# Editing a nanobody against a PHA accumulation regulator domain

The binder covered a mostly helical surface where exposed hydrophobic side chains lay beside a run of acidic ones. That surface belonged to a bacterial PHA accumulation regulator DNA-binding N-terminal domain-containing protein. All structures and binding effects here came from prediction, not from experiment.

Target: MLEEKGTLPFGIERDGAVHRKYTLREQLVCDAIEVFDSDDAERAGKSDSFFGVCVMAQRLSVDGIPQEEITTALLMTMRQTDFNELAAADKRLEEKRRTFRGAAEAAAKAPDSVGEAGA

Starting nanobody: QVQLQESGGGLVQPGGSLRLSCSASGSDGIIALMGWYRQALGKQRELVANISLGGREKYIDSVKGRFTISRDNAKNMVYLQMNSLKPEDTAVYFCNAYVIIFGPYAYPLAYWGQGTQVTVSS

In silico complex, binder last:
């Protein structure tokens, strides 16, 4: 699974500590479907921006914060600068996906049987 | 292009029952949420009930215990059983669906039916 790691400029406060180190994983099909299985379903259906925050919340982890506390509500309270860092990470993740795919396709087109049978 | 077609509206006496049906045709994604909204004369359109692909149901308080939403995912159908109808339930009822479109990124699109009139009067 592809990931991007980074540091939030301001970070998220929890129990008197500020947590800045994050990991953003690639989007999965279930991320969008699960938004509509939640209390956020109606608002997400009416607002593309809010839907995007819901999906981001499922993909984000922050060192020192339990995953169940990384919610849409939490992300809605983030400083814009911190959220911009997540958006930038998402762009880097998309670039990484594109580069990884290109390398895999080049390897798969190797001539003749010298292509390895292994994984 | 998802198309929604409603049926089952009509005129009924207080205390009566109606069953609304809505079929969704033309699939370009996953229909993540289906439901019913209503609009009474001179009022804003309001949610009545919805049901997710996973079966999570939601109702507004004024219809809880009287209305039941259900969904047949194989047929892309949603139903609203309306029991113990009151004059206050008189409205145009609209089928609604949110479809997730999968491309470079996922996004929802809303689709609406044309509406079916439900009238509850003596």
């Amino acid at each position: 699974m592809l990931e991007e790691k980074g540091t939030l400029p301001f970070g998220i406060e929890r129990d008197g500590a500020v947590h800045r180190k994050y990991t953003l994983r690639e989007q999965l099909v279930c991320d969008a479907i699960e938004v509509f299985d939640s209390d956020d379903a109606e608002r997400a259906g009416k607002s593309d921006s809010f839907f995007g925050v819901c999906v981001m919340a499922q993909r984000l982890s922050v060192d020192g914060i339990p995953q169940e506390e990384i919610t849409t509500a939490l992300l809605m309270t983030m400083r814009q600068t911190d959220f911009n860092e997540l958006a930038a990470a998402d762009k880097r993740l998309e670039e990484k996906r594109r580069t990884f795919r290109g390398a895999a396709e080049a390897a798969a087109k190797a001539p003749d049987s010298v292509g390895e049978a292994g994984a | 292009q998802v198309q929604l077609q409603e049926s089952g509206g009509g005129l009924v006496q207080p205390g009566g029952s109606l069953r609304l049906s809505c079929s969704a045709s033309g699939s370009d994604g996953i229909i993540a949420l289906m439901g019913w909204y209503r609009q009474a004369l001179g009022k804003q359109r309001e949610l009545v009930a919805n049901i997710s692909l996973g079966g999570r149901e939601k109702y507004i308080d004024s219809v809880k215990g009287r209305f039941t939403i259900s969904r047949d995912n194989a047929k892309n159908m949603v139903y609203l059983q309306m029991n113990s109808l009151k004059p206050e339930d008189t409205a145009v009822y609209f089928c609604n669906a949110y479809v997730i479109i999968f491309g470079p990124y996922a996004y929802p699109l809303a689709y609406w039916g044309q509406g079916t009139q439900v009238t509850v009067s003596s």

Numbering ran sequentially along each chain, not by an antibody scheme. Every edit was to the nanobody, and each design was compared with the baseline, the best design up to that point.

## Glycine 54 to leucine

Gly54, in CDR2, only grazed target Asp37. With leucine there, computed binding went up, and this design became the baseline. Leu54 packed against target Ile33 and Asp37, probably covering hydrophobic surface that glycine could not reach. Elsewhere, binder Tyr105 gained a hydrogen bond to target Glu94.

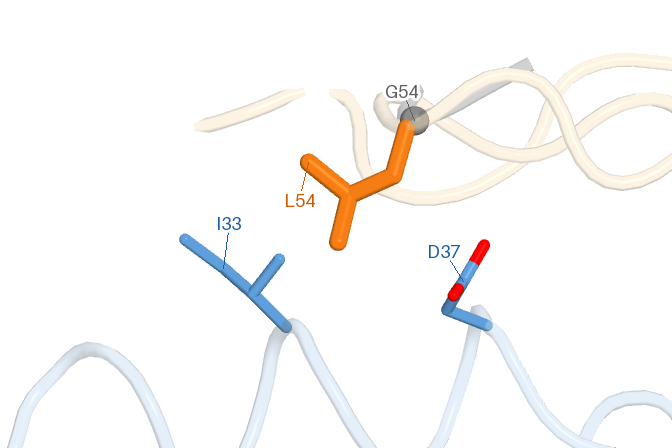
Glycine 54 to leucine beside target Ile33 and Asp37, with the old side chain in gray, the new in orange and target residues in blue. Throughout, dashed lines are the polar contacts of just the one model drawn; the description keeps to bonds found in a majority of the models.

## Lysine 58 to tyrosine, alanine 106 to leucine

Lys58 in CDR2 formed a salt bridge with target Glu42, while Ala106 in CDR3 brushed target Gln27 and Phe51. The prediction hardly moved, and the baseline stayed. Tyr58 made no stable contact, but Leu106 reached target Gln27 and Val29. Binder Tyr37 replaced Asn50 as a hydrogen-bond partner of Glu42, and binder Phe102 and Tyr105 lost their contacts. Gains and losses may have canceled.

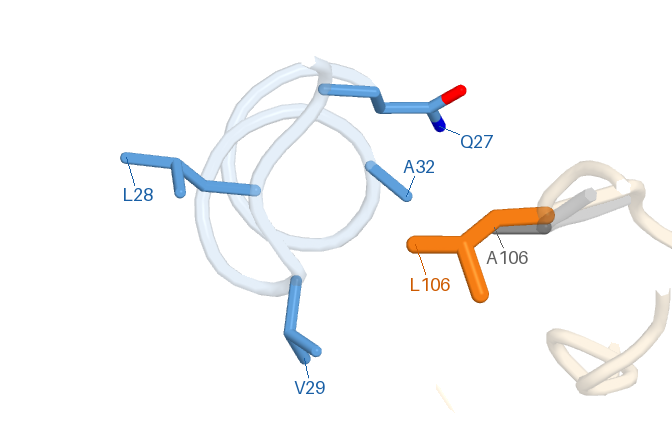
Alanine 106 to leucine, with target Gln27, Leu28, Val29 and Ala32.

## Leucine 33 to lysine, leucine 54 to glycine, arginine 56 to asparagine

Leu33 in CDR1 rested on target Phe36, and Leu54 on target Ile33 and Asp37. Arg56 in CDR2 lay along target Asp37 and Ser38 and formed a salt bridge with Asp39. The design came out far behind in the prediction and was dropped. No reliable pose emerged. Placing a charge against an aromatic ring and removing a salt bridge were both plausible causes.

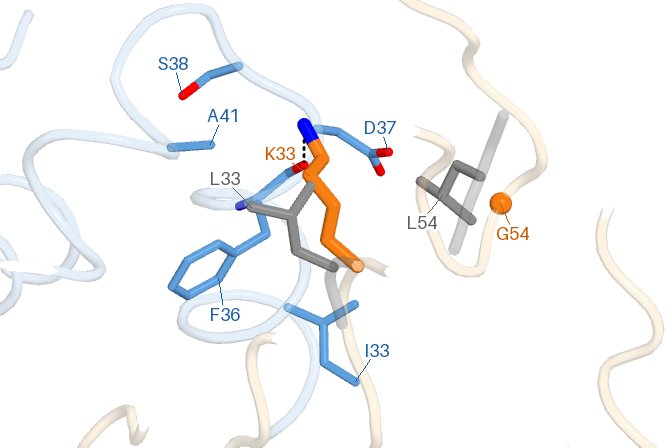
Leucine 33 to lysine and leucine 54 to glycine, with target Ile33, Phe36, Asp37 and Ala41.

## Alanine 32 to isoleucine, asparagine 50 to serine

Binder Ala32 in CDR1 touched target Phe36, and Asn50 in CDR2 hydrogen-bonded to target Glu42. The pair was computed to be unfavorable and was not kept. Ile32 contacted target Ala32, Ile33 and Phe36, but binder Ile100 shifted from target Ile33 toward Phe51, suggesting crowding. Glu42 lost both that hydrogen bond, perhaps because serine was too short, and its salt bridge with binder Lys58.

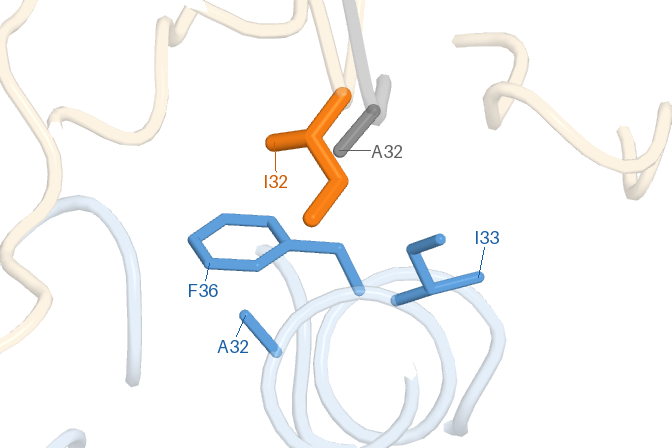
Alanine 32 to isoleucine, with target Ala32, Ile33 and Phe36.

## Phenylalanine 102 to proline

Phe102 in CDR3 leaned on target Val29. Proline left computed binding about level, so the baseline stood. Pro102 had no lasting contact, which suggested that the ring's packing contributed little.

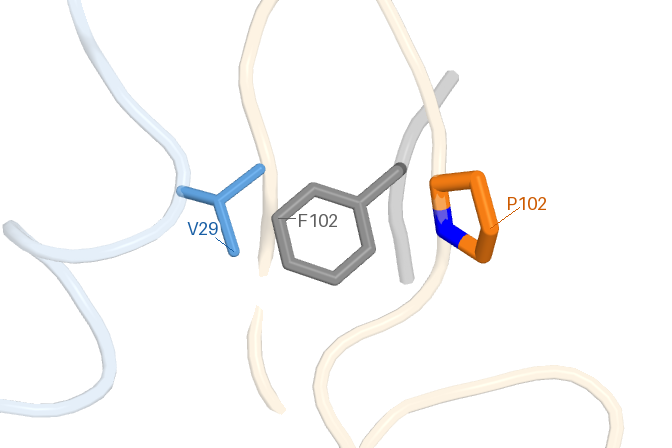
Phenylalanine 102 to proline, with target Val29.

## Serine 52 to glycine

Ser52 in CDR2 packed against target Asp37 and hydrogen-bonded to it. By the score, glycine was neither superior nor inferior, and serine was retained. Gly52 only skimmed target Phe36 and Asp37, but the backbone of binder residues 53 to 55 now hydrogen-bonded to Asp37. Backbone amides can cradle a carboxylate, and probably stood in for the hydroxyl.

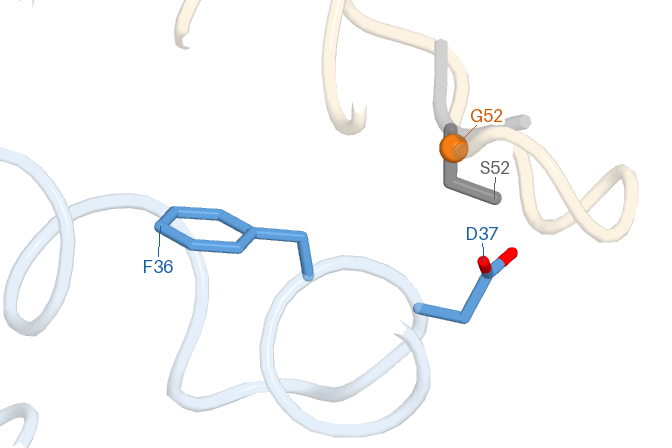
Serine 52 to glycine, with target Phe36 and Asp37.

## Alanine 32 to glycine, proline 104 to alanine, proline 108 to phenylalanine

Binder Ala32 met target Phe36. In CDR3, Pro104 grazed target Arg97, and Pro108 sat against target Phe36 and Phe51. The result was a large predicted loss, and the design was discarded. The complex could not be modelled with confidence. Phenylalanine may have been too bulky for position 108, or losing two prolines may have loosened the loop.

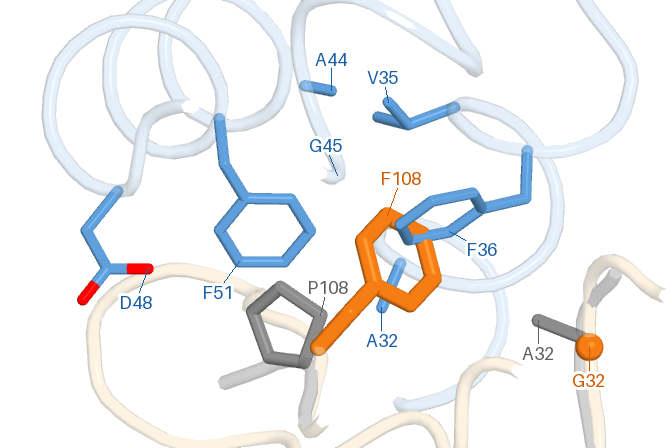
Proline 108 to phenylalanine and alanine 32 to glycine, overlaid on the baseline pose near target Phe36, Gly45 and Phe51.

## Arginine 56 to lysine

Arg56 contacted target Asp37 and Ser38 and paired with Asp39. Computed binding was essentially unchanged, and arginine stayed. Lys56 gave up Ser38 but kept the Asp37 contact and the salt bridge, so either positive side chain appeared to serve. Binder Tyr105 lost its hydrogen bond without evident cost.

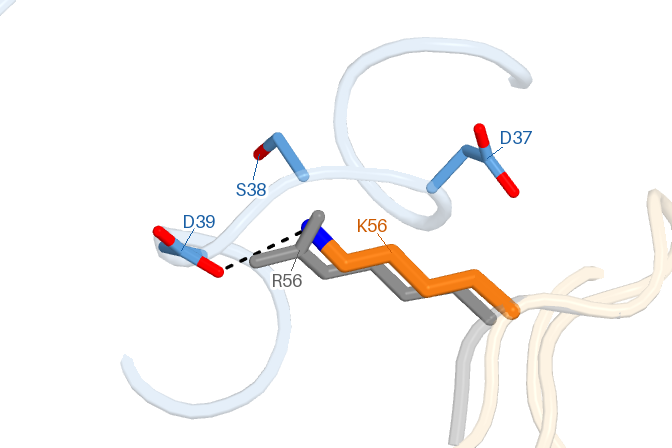
Arginine 56 to lysine, with target Asp37, Ser38 and Asp39.

## Alanine 32 to glycine, tyrosine 105 to serine, alanine 106 to valine

Binder Ala32 packed against target Phe36, Tyr105 in CDR3 hydrogen-bonded to target Glu94, and Ala106 lightly touched target Gln27 and Phe51. This design came out ahead in the prediction and became the baseline. Gly32 kept only a glancing contact and Ser105 no stable one, but Val106 settled onto Phe51, and binder Leu33 reached target Ala41. Added hydrophobic packing may have outweighed the lost hydrogen bond, though no edit was isolated.

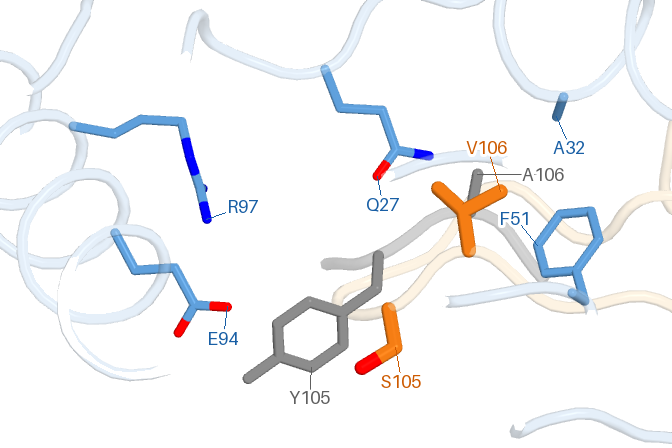
Alanine 106 to valine and tyrosine 105 to serine, with target Gln27, Phe51, Glu94 and Arg97.

## Valine 106 to tyrosine, tyrosine 107 to isoleucine

Val106 rested on target Phe51, which its CDR3 neighbor Tyr107 only brushed. Computed binding went down sharply, and both edits were set aside. Tyr106 contacted target Val29 instead, while Ile107 grazed target Asp48 and Phe51. The large ring perhaps did not fit beside Phe51, although the edit at 107 could also have been responsible.

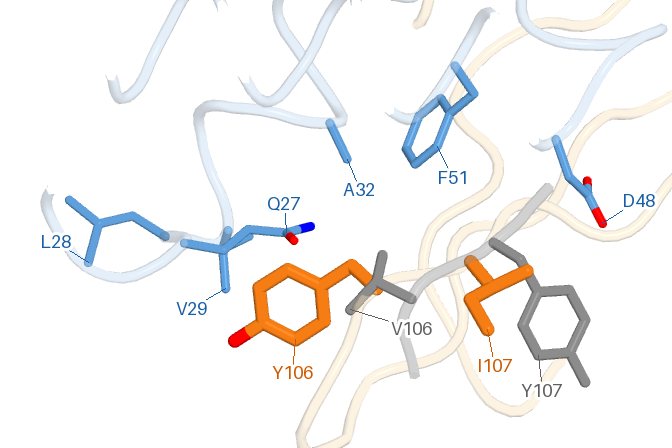
Valine 106 to tyrosine and tyrosine 107 to isoleucine, with target Val29, Asp48 and Phe51.

## Tyrosine 98 to asparagine

Tyr98 in CDR3 lay across target Phe36 and Gly45. The edit was computed to be roughly neutral and was not adopted. Asn98 retained only Phe36, and binder Ile30 lost touch with target Ile33. The contacts did not explain why these losses cost so little.

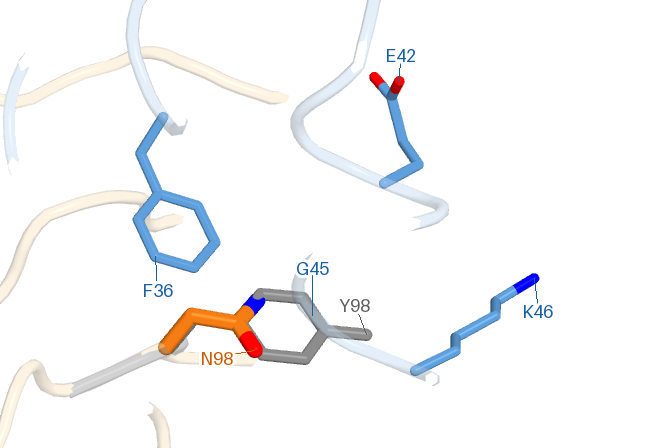
Tyrosine 98 to asparagine, with target Phe36, Glu42, Gly45 and Lys46.

## Valine 106 to proline, alanine 110 to glycine

Val106 contacted target Phe51, whereas Ala110 in CDR3 had no regular partner. Together the edits gave a predicted gain and became the baseline. Pro106 packed against target Gln27, Phe51 and Val55, and binder Pro108 added target Gly45. Proline's compact ring may have filled this spot while stiffening the loop. Gly110 stayed clear of the target but could have influenced loop shape.

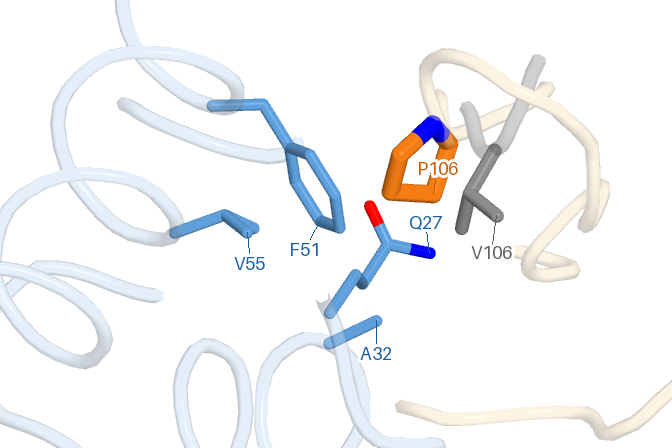
Valine 106 to proline, with target Gln27, Ala32, Phe51 and Val55.

## Glutamate 57 to threonine, isoleucine 100 to leucine, phenylalanine 102 to proline

Glu57 in CDR2 had no stable contact. Ile100 in CDR3 nestled against target Ala32, Ile33 and Phe36, and Phe102 against target Val29. The design was far inferior by the score and was dropped. Its placement on the target was uncertain. Since Pro102 alone had been neutral on an earlier baseline, the changed branching at 100 was a likelier, though unproven, cause.

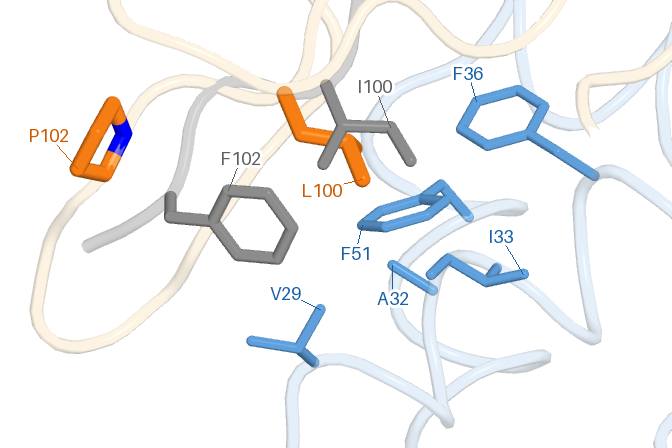
Isoleucine 100 to leucine and phenylalanine 102 to proline, with target Val29, Ala32, Ile33 and Phe36.

## Glycine 103 to glutamine, proline 106 to valine, proline 108 to leucine

In CDR3, Gly103 skimmed target Gln27, Pro106 met target Gln27, Phe51 and Val55, and Pro108 met target Phe36, Gly45, Asp48 and Phe51. The combination was computed to be strongly unfavorable, so the baseline held. No dependable pose was found. Valine had been accommodated at 106 before, which pointed toward lost backbone freedom at 103 or extra bulk at 108.

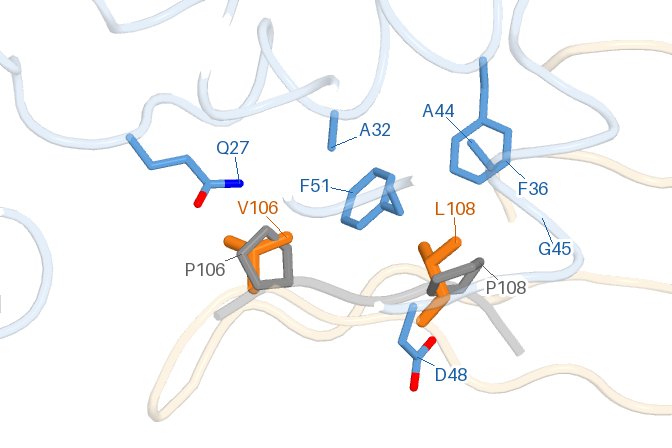
Proline 108 to leucine and proline 106 to valine, with target Gln27, Phe36, Gly45, Phe51 and nearby residues.

## Leucine 33 to isoleucine, asparagine 50 to serine, serine 52 to alanine

Binder Leu33 packed against target Phe36 and Ala41, while Asn50 and Ser52 hydrogen-bonded to target Glu42 and Asp37, respectively. The design fell far behind in the prediction and was not kept. It gave no trustworthy pose. Weakening both polar anchors while reshaping a hydrophobic contact may have been too much at once.

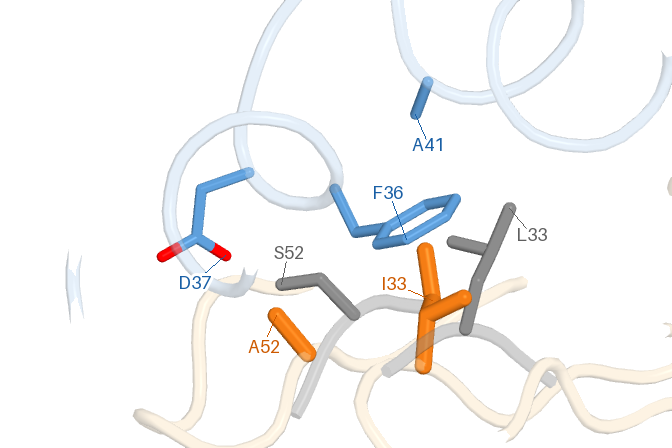
Leucine 33 to isoleucine and serine 52 to alanine, with target Phe36, Asp37 and Ala41.

## The resulting design

The best design carried glycine 54 to leucine, alanine 32 to glycine, tyrosine 105 to serine, alanine 106 to proline (by way of valine) and alanine 110 to glycine. It was far superior to the start by the score, with a confidently modelled interface.

Final nanobody: QVQLQESGGGLVQPGGSLRLSCSASGSDGIIGLMGWYRQALGKQRELVANISLLGREKYIDSVKGRFTISRDNAKNMVYLQMNSLKPEDTAVYFCNAYVIIFGPSPYPLGYWGQGTQVTVSS

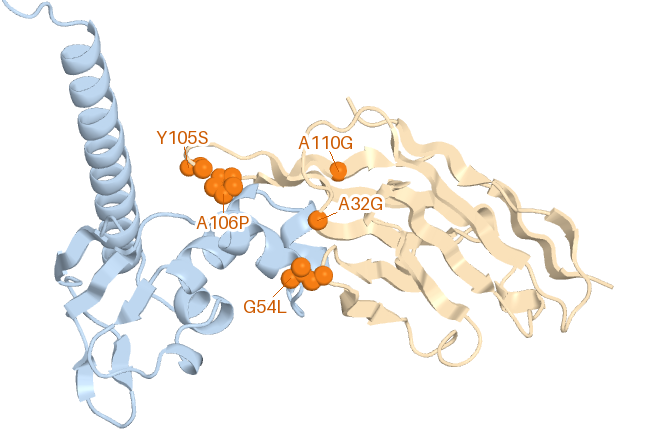
The final complex, with the target in pale blue, the binder in pale orange and side chains differing from the start as orange spheres.

## What the predictions favored

The predictions favored close hydrophobic cover of target Ile33, Phe36 and Phe51, supplied by binder Leu33, Leu54, Ile100, Pro106 and Pro108. Leucine at 54 was the only isolated predicted gain, and compact proline or valine suited 106.

The acidic stretch was best met by hydrogen-bond donors and positive charges: binder Ser52 or the adjoining backbone for target Asp37, arginine or lysine at 56 for target Asp39, and binder Asn50 with Lys58 for target Glu42. The aromatic rings at binder 98, 102 and 105 appeared dispensable.

The predictions argued against replacing binder Leu33, Ile100 or Pro108, shortening Asn50, removing the charge at 56, or placing tyrosine at 106. Each of these warnings came from combined edits, so none was established alone.